Scientist: The target is an archaeal putative nucleic acid-binding protein containing a PIN domain.

Target sequence: MTLYDSSFLIDYLHGEPAPVEYAETHATDQAKTIHLVSYEVYLGELHKSGEPDFDAVSAALDWVTVVNYQSGQTSRHAAELMARLHDAGTPLGTIDGYITAAAWEMNETLATRDADFDTPAVRDEIDVDLV

Starting binder: MLSIEEYRRLAEPLAERLERATRLSPEDRRIARLFARVFRRAAEAYARRGDEARARRLFFRARQLEIGAEYGSPRAVWIQAKAFIWFLEEIERE

This is the structural model for those sequences.
């Protein structure tokens, strides 16, 4: 099963062929994201040209479940992960660190358009599909 | 049943119209439901031939069109109108 990040979902909403085809292939069982990603997607909708339409975005992403992945361990795991990535010379931004930690804790493949996840250090922690 | 070219003449204007649309017209909803039926029939045919992976992809597309038509989401329908055009191209190559 797959955890989707903002870069993936934004390009999916833009109709990019690769994310659309990937979703069709992999979203048959529980496609997931986290609330921080959902927040970034809605921010993108607010900043596009034209009028924002959150209901249209939500309907277009009906195939994705937003999970509340915030246990008492998630913050610790994310911090420990970021320390390892920093030591490897490949730090991630705060939200990307939480996304990576969530994928690690849930044992999910991360589907992303962002090459910042495509490093040996990140791939040592999780499975990454760079779409 | 429409020909590939007749379906294309519905799908291309729909995709162009919906790219920046804020709502679906009744005609847009009707076309989306038509495309959903086409995807479901194709999916059922692939399932009968044992091609479960292709069947699942086409059922996914049909479901997204049905949701988009029901909730009035131009974005959901637009994404799948583009997928319908790709589908027509794939059929022509087969």
């Amino acid at each position: 099963m797959t955890l989707y990040d903002s870069s993936f979902l934004i390009d999916y909403l833009h109709g990019e062929p690769a994310p659309v085809e990937y979703a069709e292939t992999h979203a048959t069982d529980q496609a997931k994201t986290i609330h921080l990603v959902s927040y970034e997607v809605y921010l993108g909708e607010l900043h596009k040209s034209g009028e924002p339409d959150f209901d249209a975005v939500s309907a277009a992403l009906d195939w994705v479940t937003v999970v509340n992945y915030q246990s008492g361990q998630t913050s610790r795991h994310a911090a420990e992960l970021m320390a390892r990535l920093h030591d490897a010379g490949t730090p991630l931004g705060t939200i990307d660190g939480y996304i990576t930690a969530a994928a690690w804790e849930m044992n999910e493949t991360l589907a992303t358009r962002d090459a910042d996840f495509d490093t040996p250090a990140v791939r040592d922690e999780i499975d990454v599909d760079l779409v | 049943m429409l020909s590939i070219e007749e379906y294309r003449r519905l799908a291309e204007p729909l995709a162009e119209r919906l790219e920046r649309a804020t709502r679906l017209s009744p005609e847009d909803r009707r076309i989306a439901r038509l495309f959903a039926r086409v995807f479901r029939r194709a999916a059922e045919a692939y399932a009968r031939r044992g091609d479960e992976a292709r069947a699942r992809r086409l059922f996914f597309r049909a479901r997204q069109l049905e949701i988009g038509a029901e909730y009035g989401s131009p974005r959901a329908v637009w994404i799948q109108a583009k997928a319908f055009i790709w589908f027509l191209e794939e059929i022509e190559r087969e």

Colleague: All structures and outcomes here are computed predictions, with no experiment behind them.

Scientist: What does Q64Y+A76M do to the binder?

Colleague: It is predicted to diminish binding. In the starting binder, Q64 on helix 3 rests against target W63, and A76 on helix 4 against target A60. The mutant has no reliable placement on the target. Both replacements are larger, so crowding is plausible. The starting design remains the current lead.

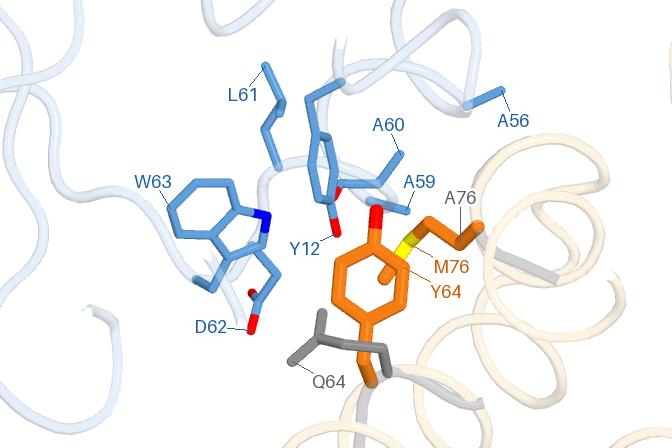
Q64Y+A76M near target A60 and W63, with old side chains gray, new ones orange and target residues blue. In every panel, a dashed line is a polar contact in that particular model; the text counts only contacts that most of the models share.

Scientist: And F60I+A83L?

Colleague: Predicted binding diminishes, so neither edit stays. Binder F60 lies against target E24, A27 and W63, while binder A83 only grazes E24. No dependable binding mode emerges. Isoleucine may cover that patch less well than a flat ring, or leucine may need too much room.

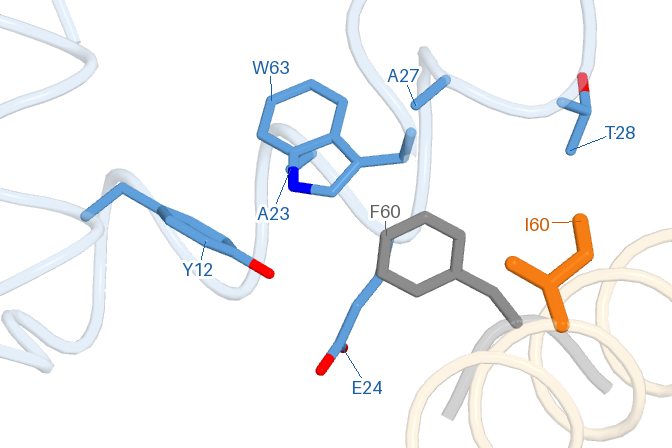
F60I beside target E24, A27 and W63.

Scientist: How about A53R+R61M+R75L?

Colleague: That is predicted to boost binding greatly, and it becomes the current lead. Binder position 53, previously without a steady contact, now forms a salt bridge with target E21. M61 gives up R61's bridge to target E24, but binder R57 gains one there. R75 lay against target L13 and A60, close to the positive K48, whereas L75 nestles against target V57 and A60. Removing that repulsion probably helps, though no edit is isolated. Binder R56 and Q80 also gain hydrogen bonds, to the target's T25 backbone and Y12 respectively.

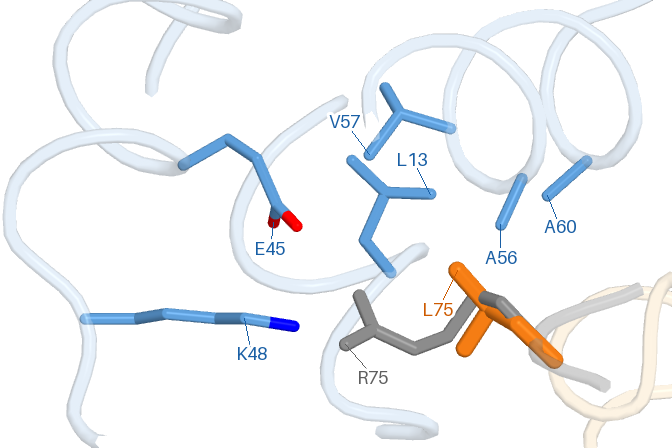
R75L among target L13, K48, V57 and A60.

Scientist: What happens with R56Y+L75R+W86R?

Colleague: Binding is predicted to diminish sharply. Binder Y56 contacts target T28 in place of the T25 backbone bond, and R75 returns a positive charge near target K48. On helix 4, R86 trades tryptophan's packing against target E16, P17 and V20 for salt bridges to E21 and E24, while binder R53 loses its E21 bridge. The new charge pairs apparently cannot offset the losses, and the current lead holds.

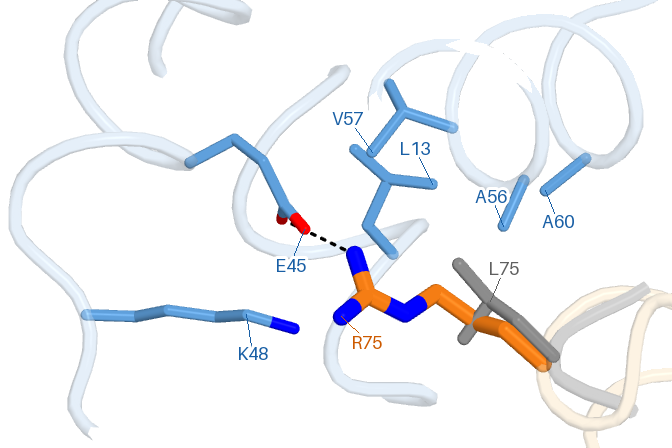
L75R among target L13, K48, V57 and A60.

Scientist: What about R56E+M61R?

Colleague: The pair is predicted to diminish binding greatly and is dropped. Binder E56 touches target T28, lacking arginine's bond to the T25 backbone. R61 regains its salt bridge with target E24, but binder R53 and R57 lose theirs. Glutamate may suit this acidic region poorly, and the arginines may compete for E24.

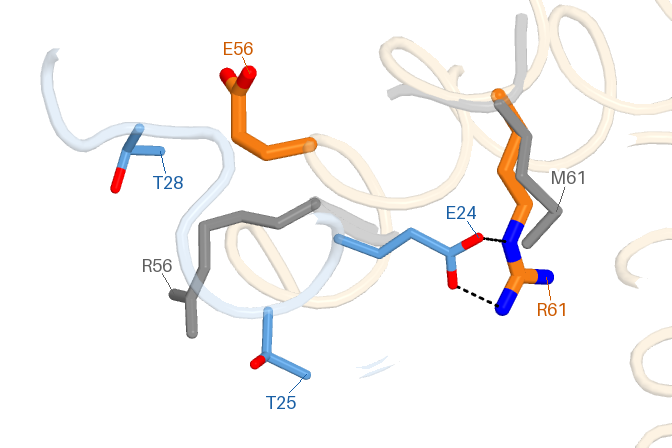
R56E+M61R near target E24, T25 and T28.

Scientist: And R56P+F60Y+L75A?

Colleague: Predicted binding diminishes, and the binder sits differently. Binder P56 now meets target A59 instead of T25. Y60 leaves phenylalanine's patch around target W63 for L13, A56 and V57, hydrogen bonding to E45 and K48. The small binder A75 keeps no steady contact. Proline may also strain helix 3. The current lead is unchanged.

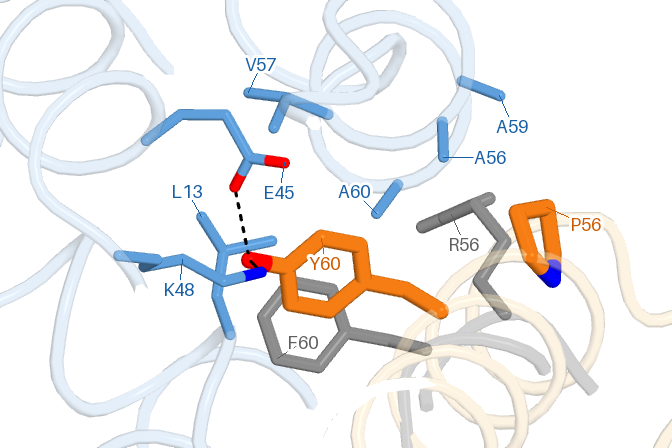
F60Y+R56P near target L13, E45, K48 and A59, with the old binder laid onto the new pose.

Scientist: What does Q64W+A83L give?

Colleague: A large drop in predicted binding, so it is set aside. Binder Q64 contacts target W63, and binder A83 just brushes V20 and E24. The mutant finds no convincing fit. Both mutants with an aromatic at 64 fare poorly, as do both with leucine at 83. That suggests limited room, though neither edit appears alone.

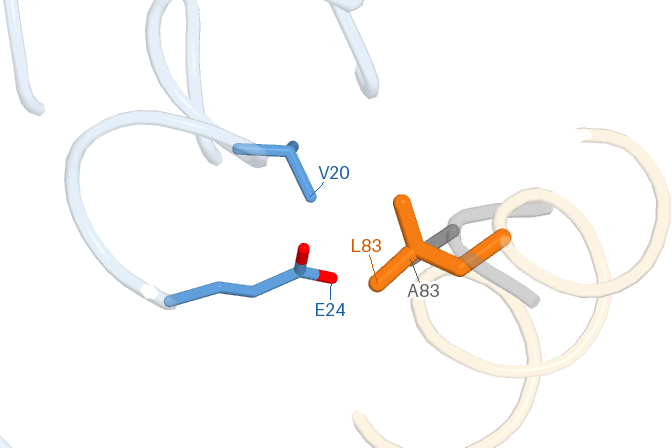
A83L beside target V20 and E24.

Scientist: How does R57K+I79F fare?

Colleague: It is predicted to diminish binding severely, and the current lead stays. Binder R57 lies along target E24 and T25, pairing with E24's charge, while binder I79 fits against Y12 and V20. The mutant's placement is uncertain. Lysine keeps the charge but offers fewer hydrogen bonds, and phenylalanine may overfill isoleucine's space.

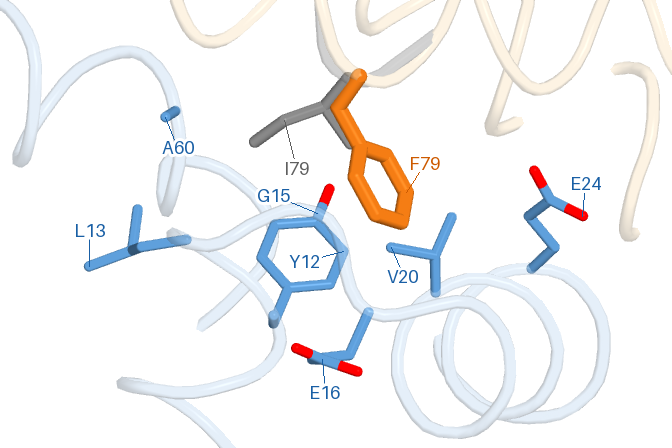
I79F near target Y12, L13 and V20.

Scientist: And I67G+K82D?

Colleague: Predicted binding falls steeply, so neither is kept. Binder I67 leans on target A59 and D62, and binder K82 hydrogen bonds to the backbone of G15. No clear docking remains. Glycine removes a packing side chain and can loosen a helix, while aspartate cannot donate lysine's hydrogen bond.

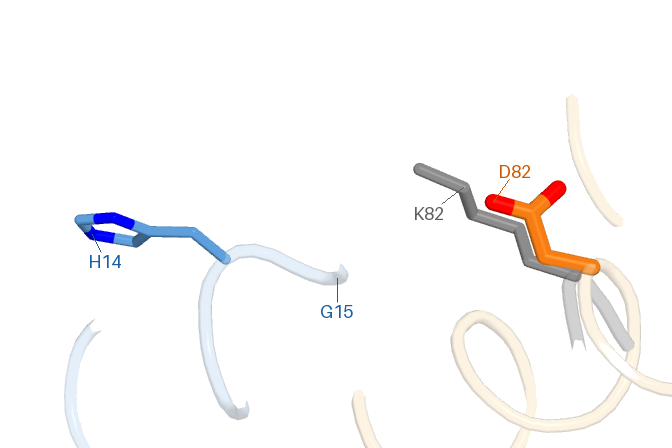
K82D beside target H14 and G15.

Scientist: What about T22R+A76P?

Colleague: This one is predicted to boost binding and takes over as the current lead. In a binder loop, T22 has no steady contact, and R22 only skims the target's acidic E51 and D53. P76 extends alanine's contact with target A60 to A59 as well. Proline is often tolerated near a helix's start and may stiffen helix 4 there. Binder Q64 loses contact with target W63, and L75 with V57, so contacts explain the gain only partly.

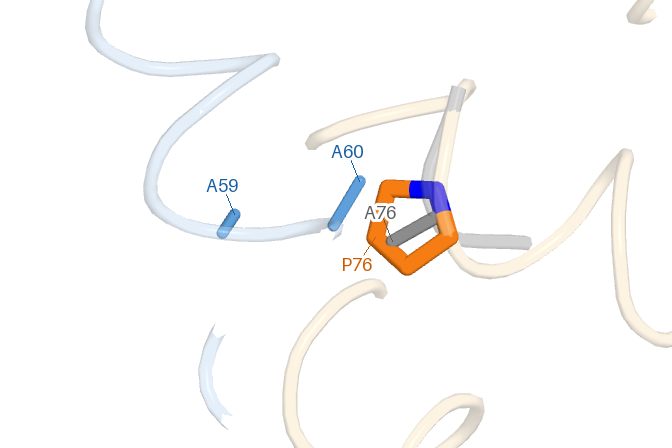
A76P against target A59 and A60.

Scientist: What comes of F60R+L75V?

Colleague: Binding is predicted to diminish greatly, leaving the current lead in place. Binder F60 covers target A23, E24, A27 and W63, and L75 now rests on target A56 and A60. The mutant has no trustworthy arrangement. Arginine puts charge on a largely nonpolar patch, and valine has less reach than leucine. Either could matter.

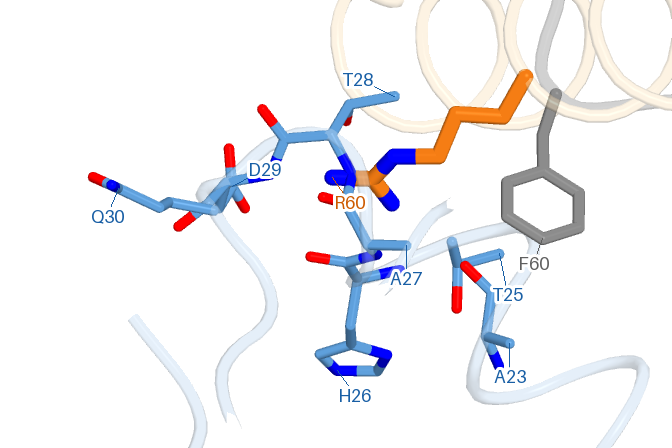
F60R near target A23, T25, A27 and T28.

Scientist: And R22Y+L75V?

Colleague: A sharp decline is predicted, and the mutant is discarded. Binder Y22 grazes only target D53, losing arginine's charge and faint contact with E51. V75 retains target A60 but loses A56, and binder K82 loses its bond to the G15 backbone. Both V75 mutants do badly, consistent with valine being too short, though each carries another edit.

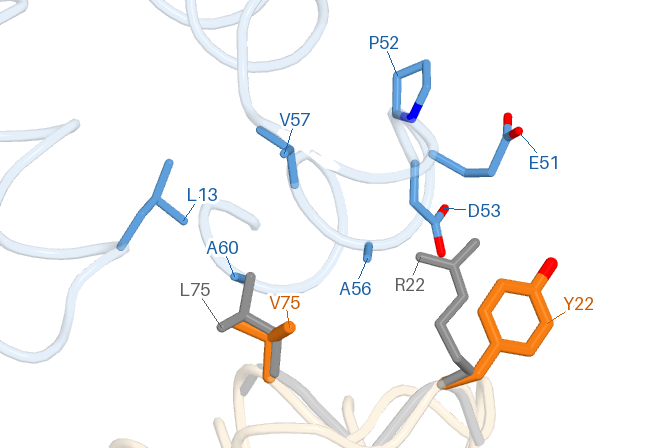
L75V+R22Y near target E51, D53, A56 and A60.

Scientist: How about M61Y+Q80Y+K82E?

Colleague: They are predicted to diminish binding heavily, so none carries forward. Binder M61 lies against target E24, while binder Q80 and K82 hydrogen bond to Y12 and the G15 backbone. The mutant cannot be placed with confidence. Two tyrosines may crowd the interface, and glutamate, like aspartate, cannot donate to a backbone carbonyl.

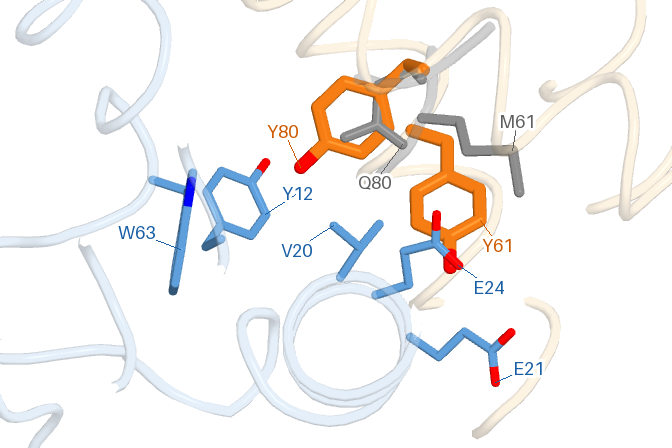
M61Y+Q80Y near target Y12, V20, E24 and W63.

Scientist: What does R56I+F60M do?

Colleague: Predicted binding diminishes, and the current lead stands. Binder I56 swaps the bond to the target's T25 backbone for packing against A27 and T28. M60 reaches the same four target residues as phenylalanine, perhaps less snugly. Binder Q64 and Q80 gain hydrogen bonds, to the target's A59 backbone and E24, but these seem not to compensate.

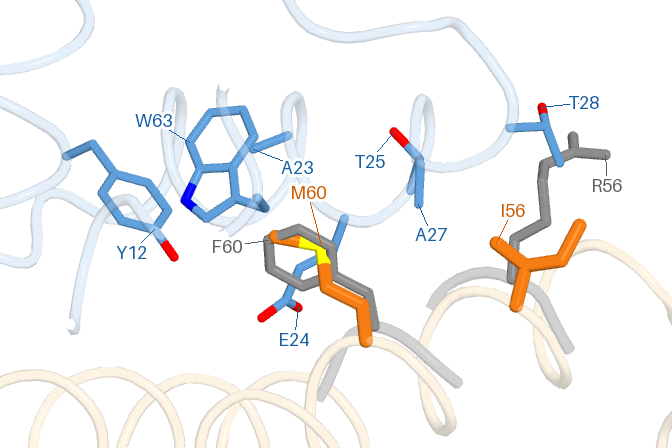
F60M+R56I near target T25, A27, T28 and W63.

Scientist: And S73E+P76G+K82E?

Colleague: That combination is predicted to diminish binding greatly and is not retained. Binder S73, in the loop before helix 4, lightly touches target A56 and A59. P76 sits on target A59 and A60, and K82 bonds to the G15 backbone. The mutant's position is unresolved. Glycine would sacrifice packing and rigidity, while the glutamates add negative charge against an acidic target.

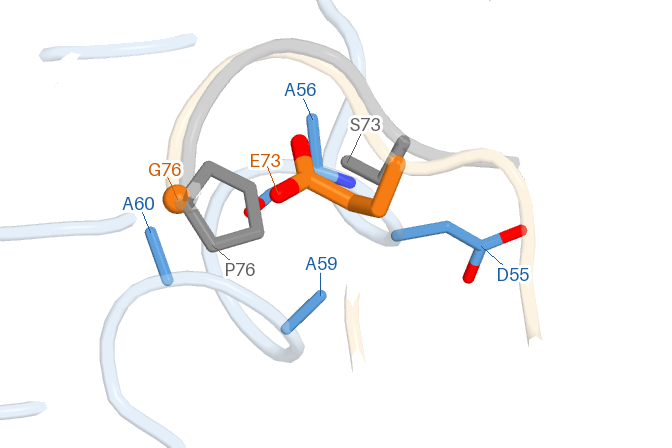
S73E+P76G near target D55, A56, A59 and A60.

Scientist: What about P76V+W78Y+W86R?

Colleague: Predicted binding drops a long way, so the current lead remains. Along binder helix 4, P76 meets target A59 and A60, W78 meets H14 and G15, and W86 meets P17 and V20. No credible complex emerges. Losing two broad tryptophan rings could weaken the packing, and valine may fit less well than proline.

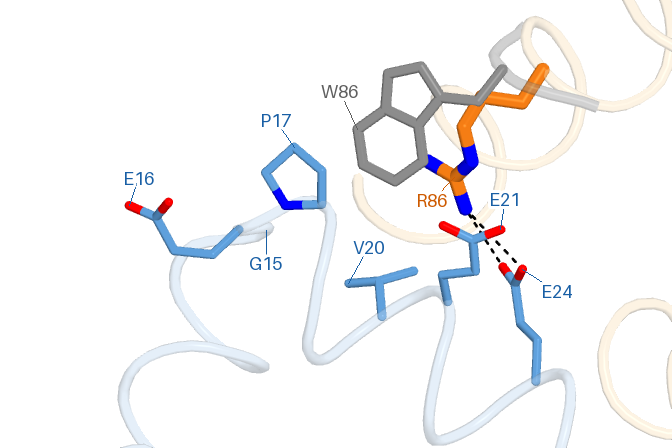
W86R near target P17, V20, E21 and E24.

Scientist: Which design is best overall?

Colleague: The one carrying T22R+A53R+R61M+R75L+A76P. It has a confidently modelled interface and is predicted to bind far better than the starting binder.

Final sequence: MLSIEEYRRLAEPLAERLERARRLSPEDRRIARLFARVFRRAAEAYARRGDERRARRLFFMARQLEIGAEYGSPLPVWIQAKAFIWFLEEIERE

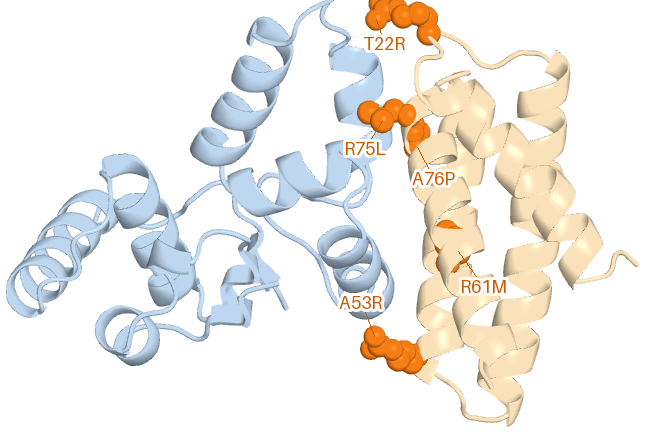
The whole final complex, with the target pale blue, the binder pale orange and side chains that differ from the start as orange spheres.

Scientist: So what does this target want from a binder?

Colleague: The predictions favor two helices combining nonpolar packing with well-placed polar groups, although grouped edits leave each individual preference an inference.

On binder helix 3, they favor arginines at 53, 56 and 57 around target E24 and T25. In the final design, R53 rests on T25, R56 bonds to its backbone and R57 pairs with E24. Phenylalanine at 60 covers the patch by target W63, methionine at 61 lies against E24, and isoleucine at 67 meets A59 and D62.

On helix 4, they favor leucine at 75 and compact proline at 76 against target A56, A59 and A60. Isoleucine at 79 fits target Y12 and V20, with tryptophans at 78 and 86 covering H14, G15, P17 and V20. Binder Q80 and K82 supply hydrogen bonds to target Y12 and the G15 backbone.

The predictions argue against positive charge at binder position 75 near target K48, acidic residues at 56 or 82, extra bulk at 64 or 83, and shrinking the side chains at 67 or 75.